# Reshaping a nanobody against a four-helix bundle protein

The target is a four-helix bundle protein from Bacillota, possibly one domain of a larger chain. Its binding site is a helical surface mixing hydrophobic and charged side chains.

Target sequence: MAEKKKELHLLRHAELFDDALVTVSAHAPKKFRNNIVHDLQITSENIVKSIFWANEYRQSDIQACLKYTKQAEINIRWMTRRLERARRMQCITPVEELDLGGQLATVEEYFAGWSDSNKKLSEELRQEELRKKNL

Starting nanobody: EVQLVESGGGVVQPGRSLRLSCAASGFTFSNPSDHWVRQAPGKGLEWIGNIDSGGSTDYNPSLKSLVTISRDDSTNTLYLQMNSLRAEDTAIYYCARVARYEGGFVARVYWGKGTLVTVSS

Predicted starting complex, target first:
């Protein structure tokens, strides 16, 4: 129950971040729509998708779960750099960057706990498999 | 515990200058970027400017000639100097710090509670 509750909160925060990012970036200059804005939105979508698939595999394929967990981490780290570029190119305002950055930090906070939980589950399954092979 | 506390607000006559301070405490960070933001009555947030970890400043173009941001790293204090104040500069002034906490990979944003500046005859 605690594990499931953390996952629901993380996915919800990632979706809220993505909604805010899409809303804010829609006001960018048209010349940046198909490059900077598209990249920004795809990076955000990949955070959400990676969390979703990691959760879907958590009970059935722990290695796939860990793979998508790592992909989520990579995209969260990359998102910070994409937000800074979007601000430099005036696709978002400095206040918008501060707000989105705060929401992303909330996502990272939930992600850190959930990522650790996924790694612990993988270790528990490995130890249980070793006990079954105790020869 | 992370805290940002603004001070120096109050009532000031038009045409005068005012210096606001923001004292930061409880931080263990690398590469902070510090911001000043204001909110006039009934308005949204307006970015004033920032000072990055290397001491470089950037300003809202509409305010650039009227404001100066500085930071004293030895006291962990951020400053906003405002000159030639006008009634439209009446606002709550906030400081914000963007910094990565050791062990994290996303910068966190920490906000002060704000200090009120009223420009009135």
């Amino acid at each position: 129950m605690a594990e499931k509750k953390k996952e629901l909160h993380l996915l919800r925060h990632a979706e809220l971040f993505d909604d805010a990012l899409v809303t804010v970036s829609a006001h960018a200059p048209k010349k940046f729509r198909n490059n900077i804005v598209h990249d920004l939105q795809i990076t955000s979508e990949n955070i959400v998708k990676s969390i979703f698939w990691a959760n879907e595999y958590r009970q059935s394929d722990i290695q796939a779960c860990l793979k998508y967990t790592k992909q989520a981490e990579i995209n969260i780290r990359w998102m910070t750099r994409r937000l800074e570029r979007a601000r430099r190119m005036q696709c978002i305002t400095p206040v918008e960057e501060l707000d989105l950055g705060g929401q992303l930090a909330t996502v990272e906070e939930y992600f850190a706990g959930w990522s650790d939980s996924n790694k612990k589950l993988s270790e528990e399954l490995r130890q249980e498999e070793l006990r079954k092979k105790n020869l | 515990e992370v805290q940002l506390v603004e001070s120096g607000g109050g009532v000031v006559q038009p045409g005068r200058s005012l210096r606001l301070s923001c004292a930061a405490s409880g931080f263990t960070f690398s590469n902070p970027s510090d911001h000043w933001v204001r909110q006039a009555p009934g308005k949204g947030l307006e970015w004033i400017g920032n000072i990055d970890s290397g001491g470089s400043t950037d300003y809202n173009p509409s305010l650039k000639s009227l404001v100066t941001i500085s930071r004293d790293d030895s006291t962990n204090t951020l400053y906003l100097q405002m000159n030639s104040l006008r009634a439209e500069d009446t606002a709550i002034y906030y400081c914000a710090r963007v910094a990565r906490y050791e062990g994290g990979f996303v910068a966190r944003v920490y906000w002060g509670k704000g200090t009120l500046v009223t420009v009135s005859s």

All structures and outcomes here come from computational prediction and may not reflect real binding. Numbering is sequential along each chain, with no antibody scheme applied.

Initially, binder His35, Val109 and Trp111 gather around target Leu98, while framework residues Leu45 and Trp47 meet target Val95 and Pro94. The nanobody's third binding loop, CDR3, reaches across to target Ile76 and Glu108. Every replacement is made in the binder, starting from the best design so far, called the baseline.

## Tyrosine in place of Phe105, alanine in place of Val106

Binder Phe105 touches target Glu73, Ile76, Arg77, Glu108 and Phe111, while Val106 meets target Leu104, Ala105 and Glu108. How does this design fare against the baseline?

It is predicted to fare worse. Tyrosine loses target Ile76 and Phe111, and alanine loses target Ala105. Reduced hydrophobic packing may be responsible.

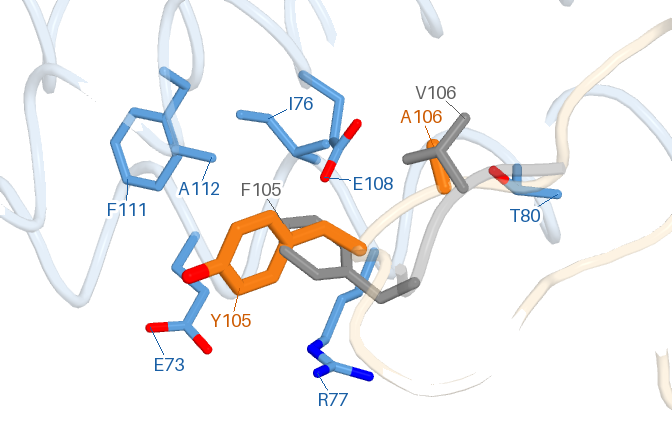
Tyrosine at 105 and alanine at 106 near target Ile76, Arg77 and Glu108, with old side chains gray, new ones orange and target residues blue. These views use one predicted model apiece and draw its polar contacts as dashes; the text counts only contacts that most of the models share.

## Glutamate in place of His35, valine in place of Arg108

Binder His35 rests on target Leu98, and Arg108 on target Ala105. What do these replacements do to the interaction?

They loosen it greatly in the prediction, leaving no reliable binding arrangement. A negative charge beside leucine could be costly, as could losing arginine's reach, but the effects cannot be separated.

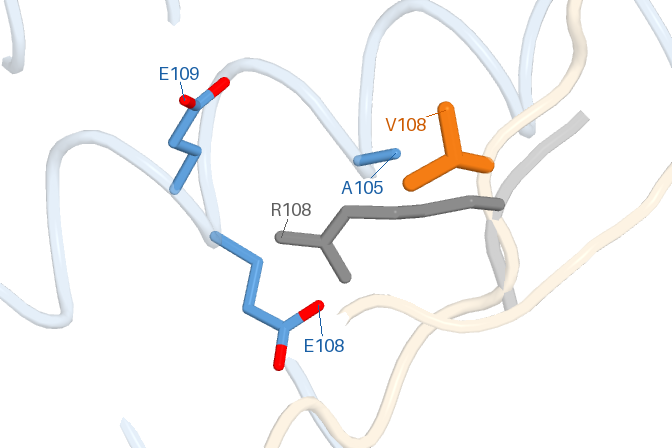
Valine in place of Arg108, with target Ala105, Glu108 and Glu109.

## Alanine in place of Val106

Binder Val106 sits against target Leu104, Ala105 and Glu108. With alanine as the only change, would the nanobody lose grip?

Yes, its predicted grip loosens sharply, and its placement becomes uncertain. Valine's two extra methyl groups probably fill useful space. The contacts do not explain why the loss is milder when tyrosine at 105 accompanies this replacement.

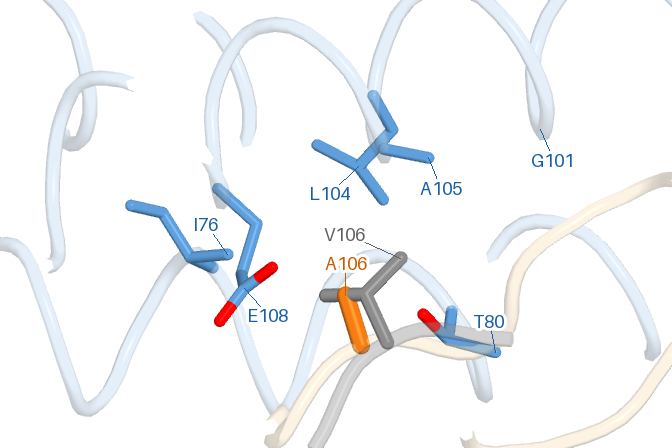
Alanine in place of Val106, with target Leu104, Ala105 and Glu108.

## Phenylalanine in place of His35, tryptophan in place of Val106

Binder His35 meets target Leu98, and Val106 lies by target Leu104 and Ala105. Would larger aromatic side chains beat the baseline?

Probably not; the design is predicted to fall far short, with no dependable bound structure. The rings may crowd the interface, though neither can be blamed individually.

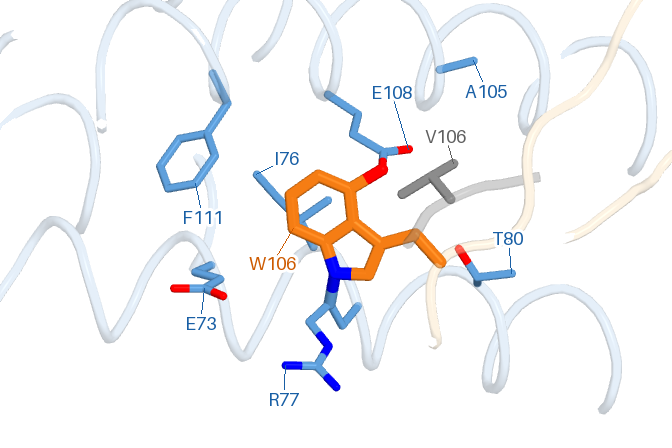
Tryptophan in place of Val106, with target Ile76, Thr80 and Glu108.

## Serine in place of Val106, tryptophan in place of Val109

Binder Val106 covers the patch around target Leu104, while Val109 touches target Leu98. How does replacing both affect affinity?

Predicted affinity drops steeply, and the binder has no clear position. Serine may be too small and polar for its patch, tryptophan too bulky, or both.

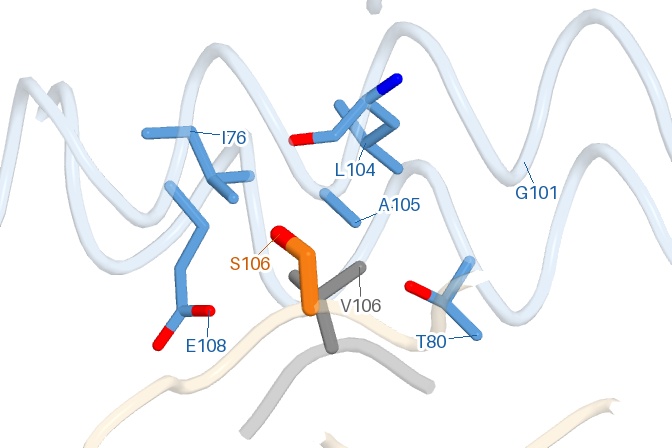
Serine in place of Val106, overlaid on the baseline's pose near target Leu104, Ala105 and Glu108.

## Tyrosine in place of Gly104

Binder Gly104, in CDR3, has no side chain and only grazes target Glu108. How does a tyrosine here compare?

It fares far better in the prediction and becomes the baseline. The ring lies against target Glu108, Glu109 and Ala112. Binder Phe105 and Val106 both reach target Thr80, and Val106 gains a backbone hydrogen bond to target Glu108. These gains apparently outweigh the packing Phe105 gives up with target Glu73, Ile76 and Glu108.

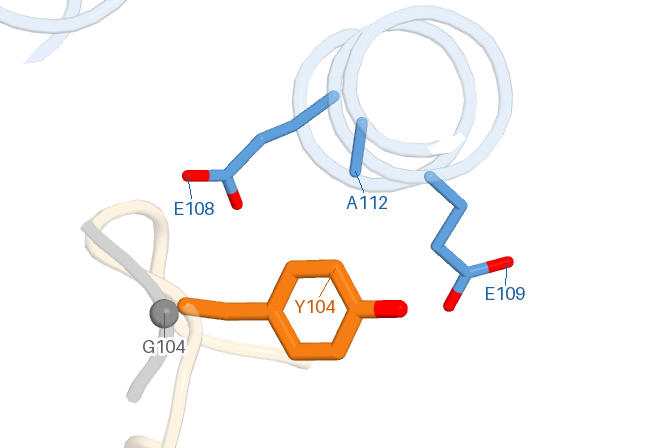
Tyrosine in place of Gly104, with target Glu108, Glu109 and Ala112.

## Asparagine in place of Tyr104

Binder Tyr104 now spans target Glu108, Glu109 and Ala112. What does a small amide do to the interaction?

It loosens the modelled interaction. Asparagine hardly reaches target Glu108, and a salt bridge between binder Arg108 and target Glu109 disappears. The shorter side chain seems unable to cover the same surface.

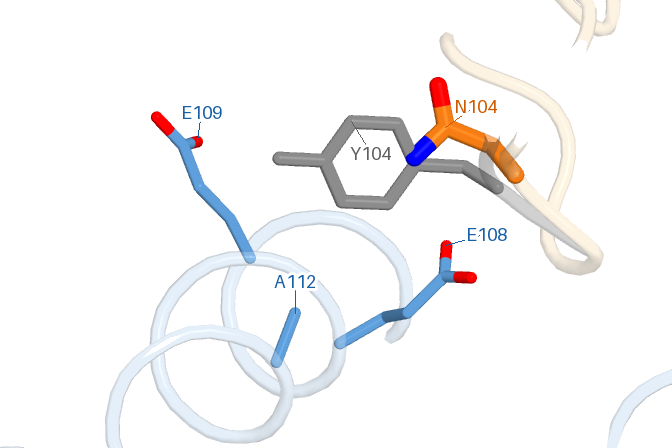
Asparagine in place of Tyr104, with target Glu108, Glu109 and Ala112.

## Tyrosine in place of Phe105, phenylalanine in place of Arg108

Binder Phe105 touches target Arg77 and Thr80, while Arg108 meets target Ala105 and pairs with target Glu109. Would these replacements cost grip?

Yes, a great deal, according to the prediction. Target Thr80 loses contact with binder positions 105 and 106. Phenylalanine keeps target Ala105 but cannot form a salt bridge, which plausibly adds to the loss.

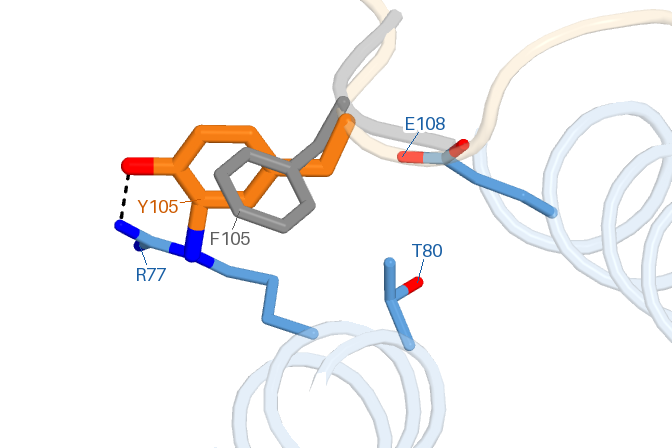
Tyrosine in place of Phe105, with target Arg77, Thr80 and Glu108.

## Phenylalanine in place of Val109

In this baseline, binder Val109 rests against target Gly102. Would phenylalanine bind better?

Probably not; its computed binding falls far short. The ring touches target Leu98, Gly101 and Gly102, yet binder Val37 loses target Val95, Tyr104 loses target Glu109, and Phe105 loses target Thr80. Glycines let a partner approach a helix closely, so added bulk may shift the rest of the binder out of position.

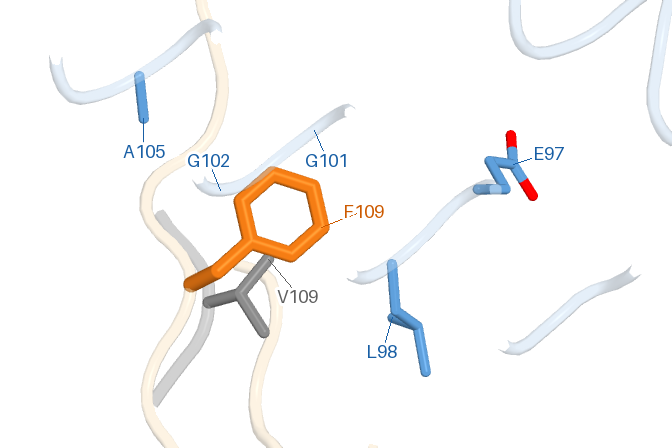
Phenylalanine in place of Val109, with target Leu98, Gly101 and Gly102.

## Serine in place of Tyr104

Binder Tyr104 lays its ring along target Glu108, Glu109 and Ala112. What is serine's effect on affinity?

Predicted affinity decreases. Serine hydrogen-bonds to target Glu108, but binder Val106 loses its backbone bond to that residue, and Phe105 returns toward its original contacts. One small polar contact seems a poor substitute for the ring.

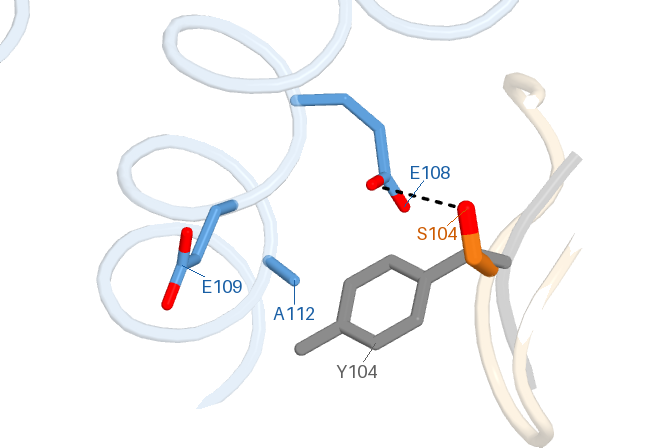
Serine in place of Tyr104, with target Glu108, Glu109 and Ala112.

## Leucine in place of Phe105, proline in place of Ala107

Binder Phe105 lies on target Arg77 and Thr80, while Ala107 only brushes target Gly101 and Ala105. How does this pair of replacements fare?

It is predicted to fare better, and both join Tyr104 in the baseline. Leucine nestles against target Glu73, Ile76, Glu108 and Phe111, keeping the backbone bond to Glu108. Proline meets target Thr80, and binder Val106 gains target Ile76, though Tyr104 loses its packing on the target glutamates. Leucine may fit more snugly while proline stiffens the loop, but neither is tested alone.

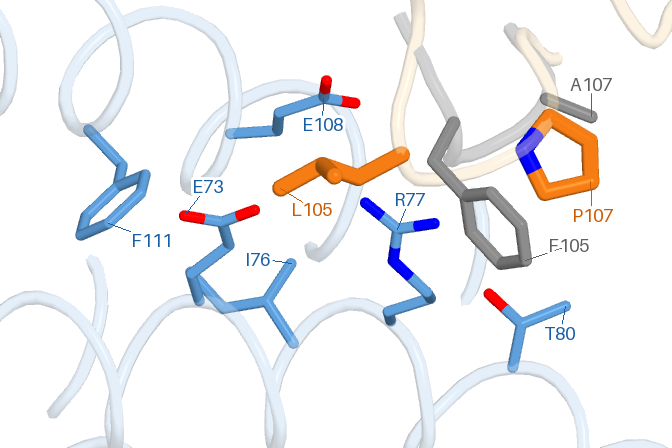
Leucine at 105 and proline at 107, with target Ile76, Thr80 and Phe111.

## Asparagine in place of Arg108

Binder Arg108 touches target Ala105 and now forms its salt bridge with target Glu108. What happens to the interaction with asparagine?

It is expected to loosen greatly. Asparagine scarcely reaches target Ala105, and binder Val106 loses its backbone bond to target Glu108. Both length and positive charge probably matter here.

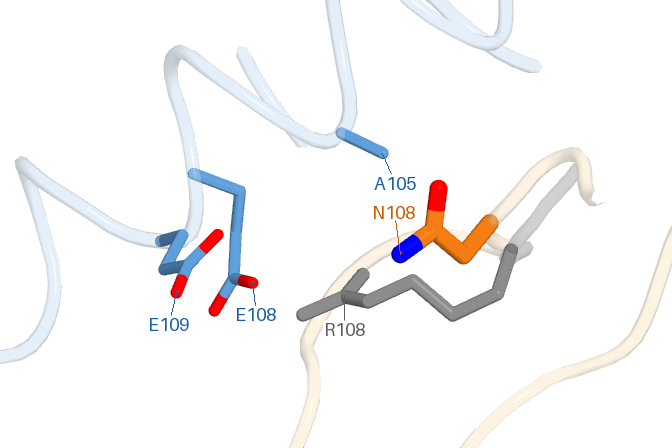
Asparagine in place of Arg108, with target Ala105, Glu108 and Glu109.

## Serine in place of Val106, tyrosine in place of Arg108

Binder Val106 contacts target Ile76, Leu104, Ala105 and Glu108, and binder Arg108 pairs with that glutamate. Would this design lose grip?

Yes, its predicted grip is far weaker, and no trustworthy pose emerges. Removing a hydrophobic anchor and a charge pair together is the likely cause.

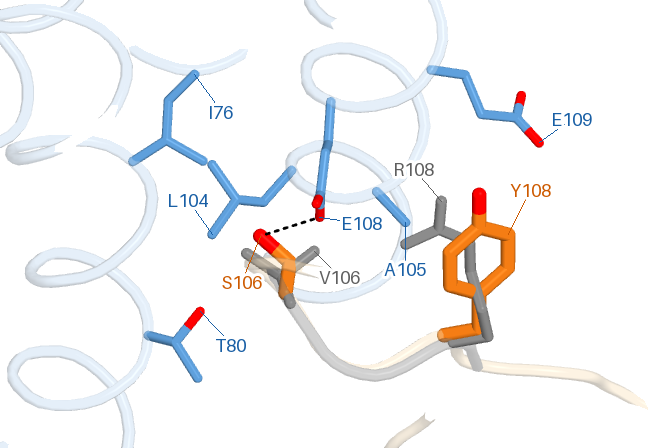
Serine at 106 and tyrosine at 108, with target Ile76, Leu104 and Glu108.

## Arginine in place of Tyr104, tryptophan in place of Val106

Binder Tyr104 now only skims target Glu108, while Val106 is tucked against target Ile76 and Leu104. Would this combination outdo the baseline?

Probably not; it is predicted to fall well behind, with no settled placement on the target. Tryptophan may simply be too large for valine's space.

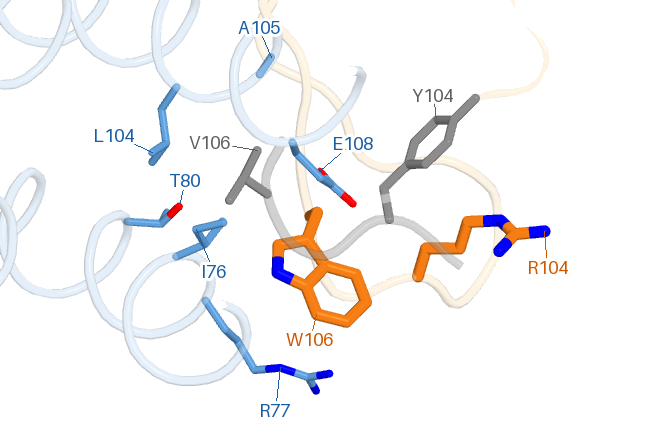
Tryptophan at 106 and arginine at 104, overlaid on the baseline's pose near target Ile76, Leu104 and Glu108.

## Histidine in place of Pro32, arginine in place of Tyr104

Binder Pro32, in CDR1, makes no lasting target contact, and Tyr104 makes only a glancing one with target Glu108. How does affinity respond?

Predicted affinity is about the same, so the baseline stays. Histidine also finds no steady partner. Arg104 forms a salt bridge with target Glu108 as binder Arg108 and Val106 lose their bonds to it, suggesting an even trade. This tolerance points to tryptophan as the previous design's main problem.

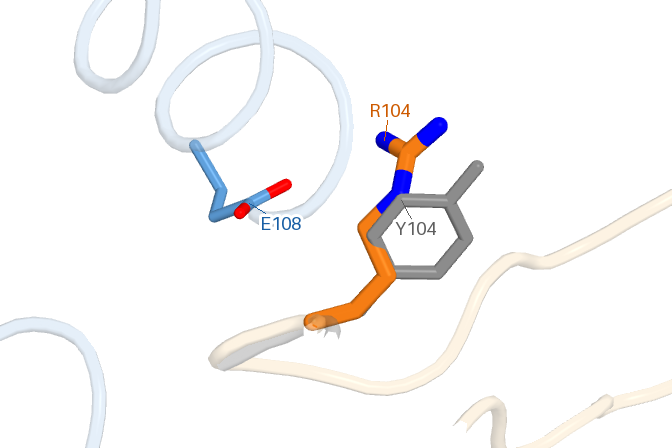
Arginine in place of Tyr104, with target Glu108.

## Histidine in place of Arg108

Binder Arg108 lies over target Ala105 and pairs with target Glu108. How does histidine compare?

It fares worse in the prediction. Histidine keeps target Ala105 and hydrogen-bonds to target Glu108 and Glu109, but binder Val106 loses its backbone bond. Being mostly uncharged, histidine probably recovers only part of what arginine offers.

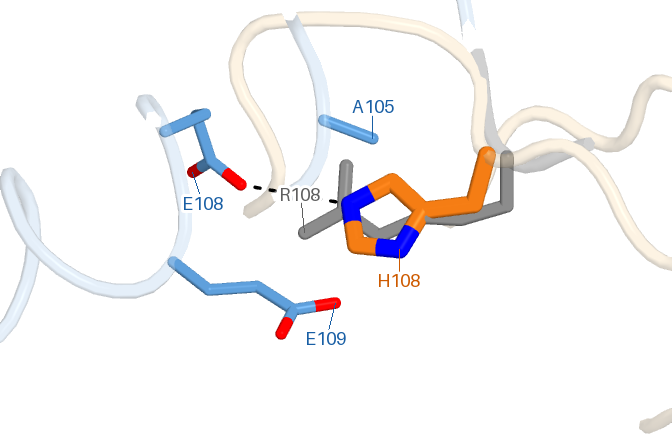
Histidine in place of Arg108, with target Ala105, Glu108 and Glu109.

## The final design and what the target wants

The best design carries tyrosine in place of Gly104, leucine in place of Phe105 and proline in place of Ala107. It is predicted to bind far better than the starting nanobody, with a confidently modelled interface.

Final sequence: EVQLVESGGGVVQPGRSLRLSCAASGFTFSNPSDHWVRQAPGKGLEWIGNIDSGGSTDYNPSLKSLVTISRDDSTNTLYLQMNSLRAEDTAIYYCARVARYEGYLVPRVYWGKGTLVTVSS

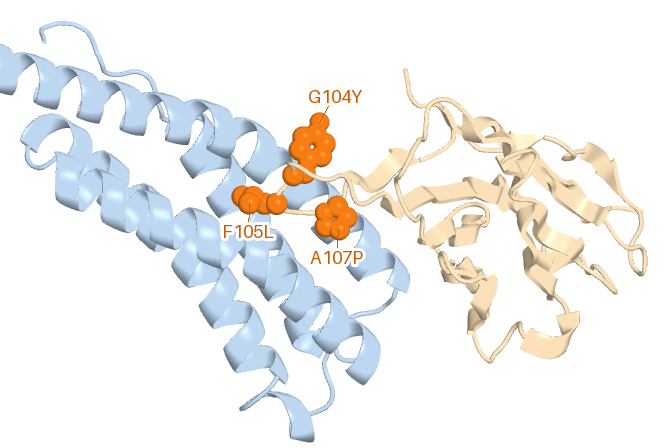
The final complex, with the target pale blue, the binder pale orange and side chains changed from the start as orange spheres.

The predictions favor a CDR3 that sets compact hydrophobic side chains against target Ile76, Thr80, Leu104 and Phe111 while its backbone bonds to target Glu108. In the binder, that means valine at 106, flanked by the leucine and proline pair, and arginine at 108 to meet the target's glutamates. At binder position 104, tyrosine is favored over glycine, serine and asparagine, although arginine appears tolerable once the leucine and proline are present.

Binder His35, Val37, Leu45, Trp47 and Trp111 cover a second hydrophobic patch, formed by target Pro94, Val95 and Leu98. None is replaced alone, so their individual preferences remain open.

The predictions argue against shrinking or enlarging binder Val106, removing the charge of Arg108, or putting a bulky ring at 109, where a small valine suits the target's glycines.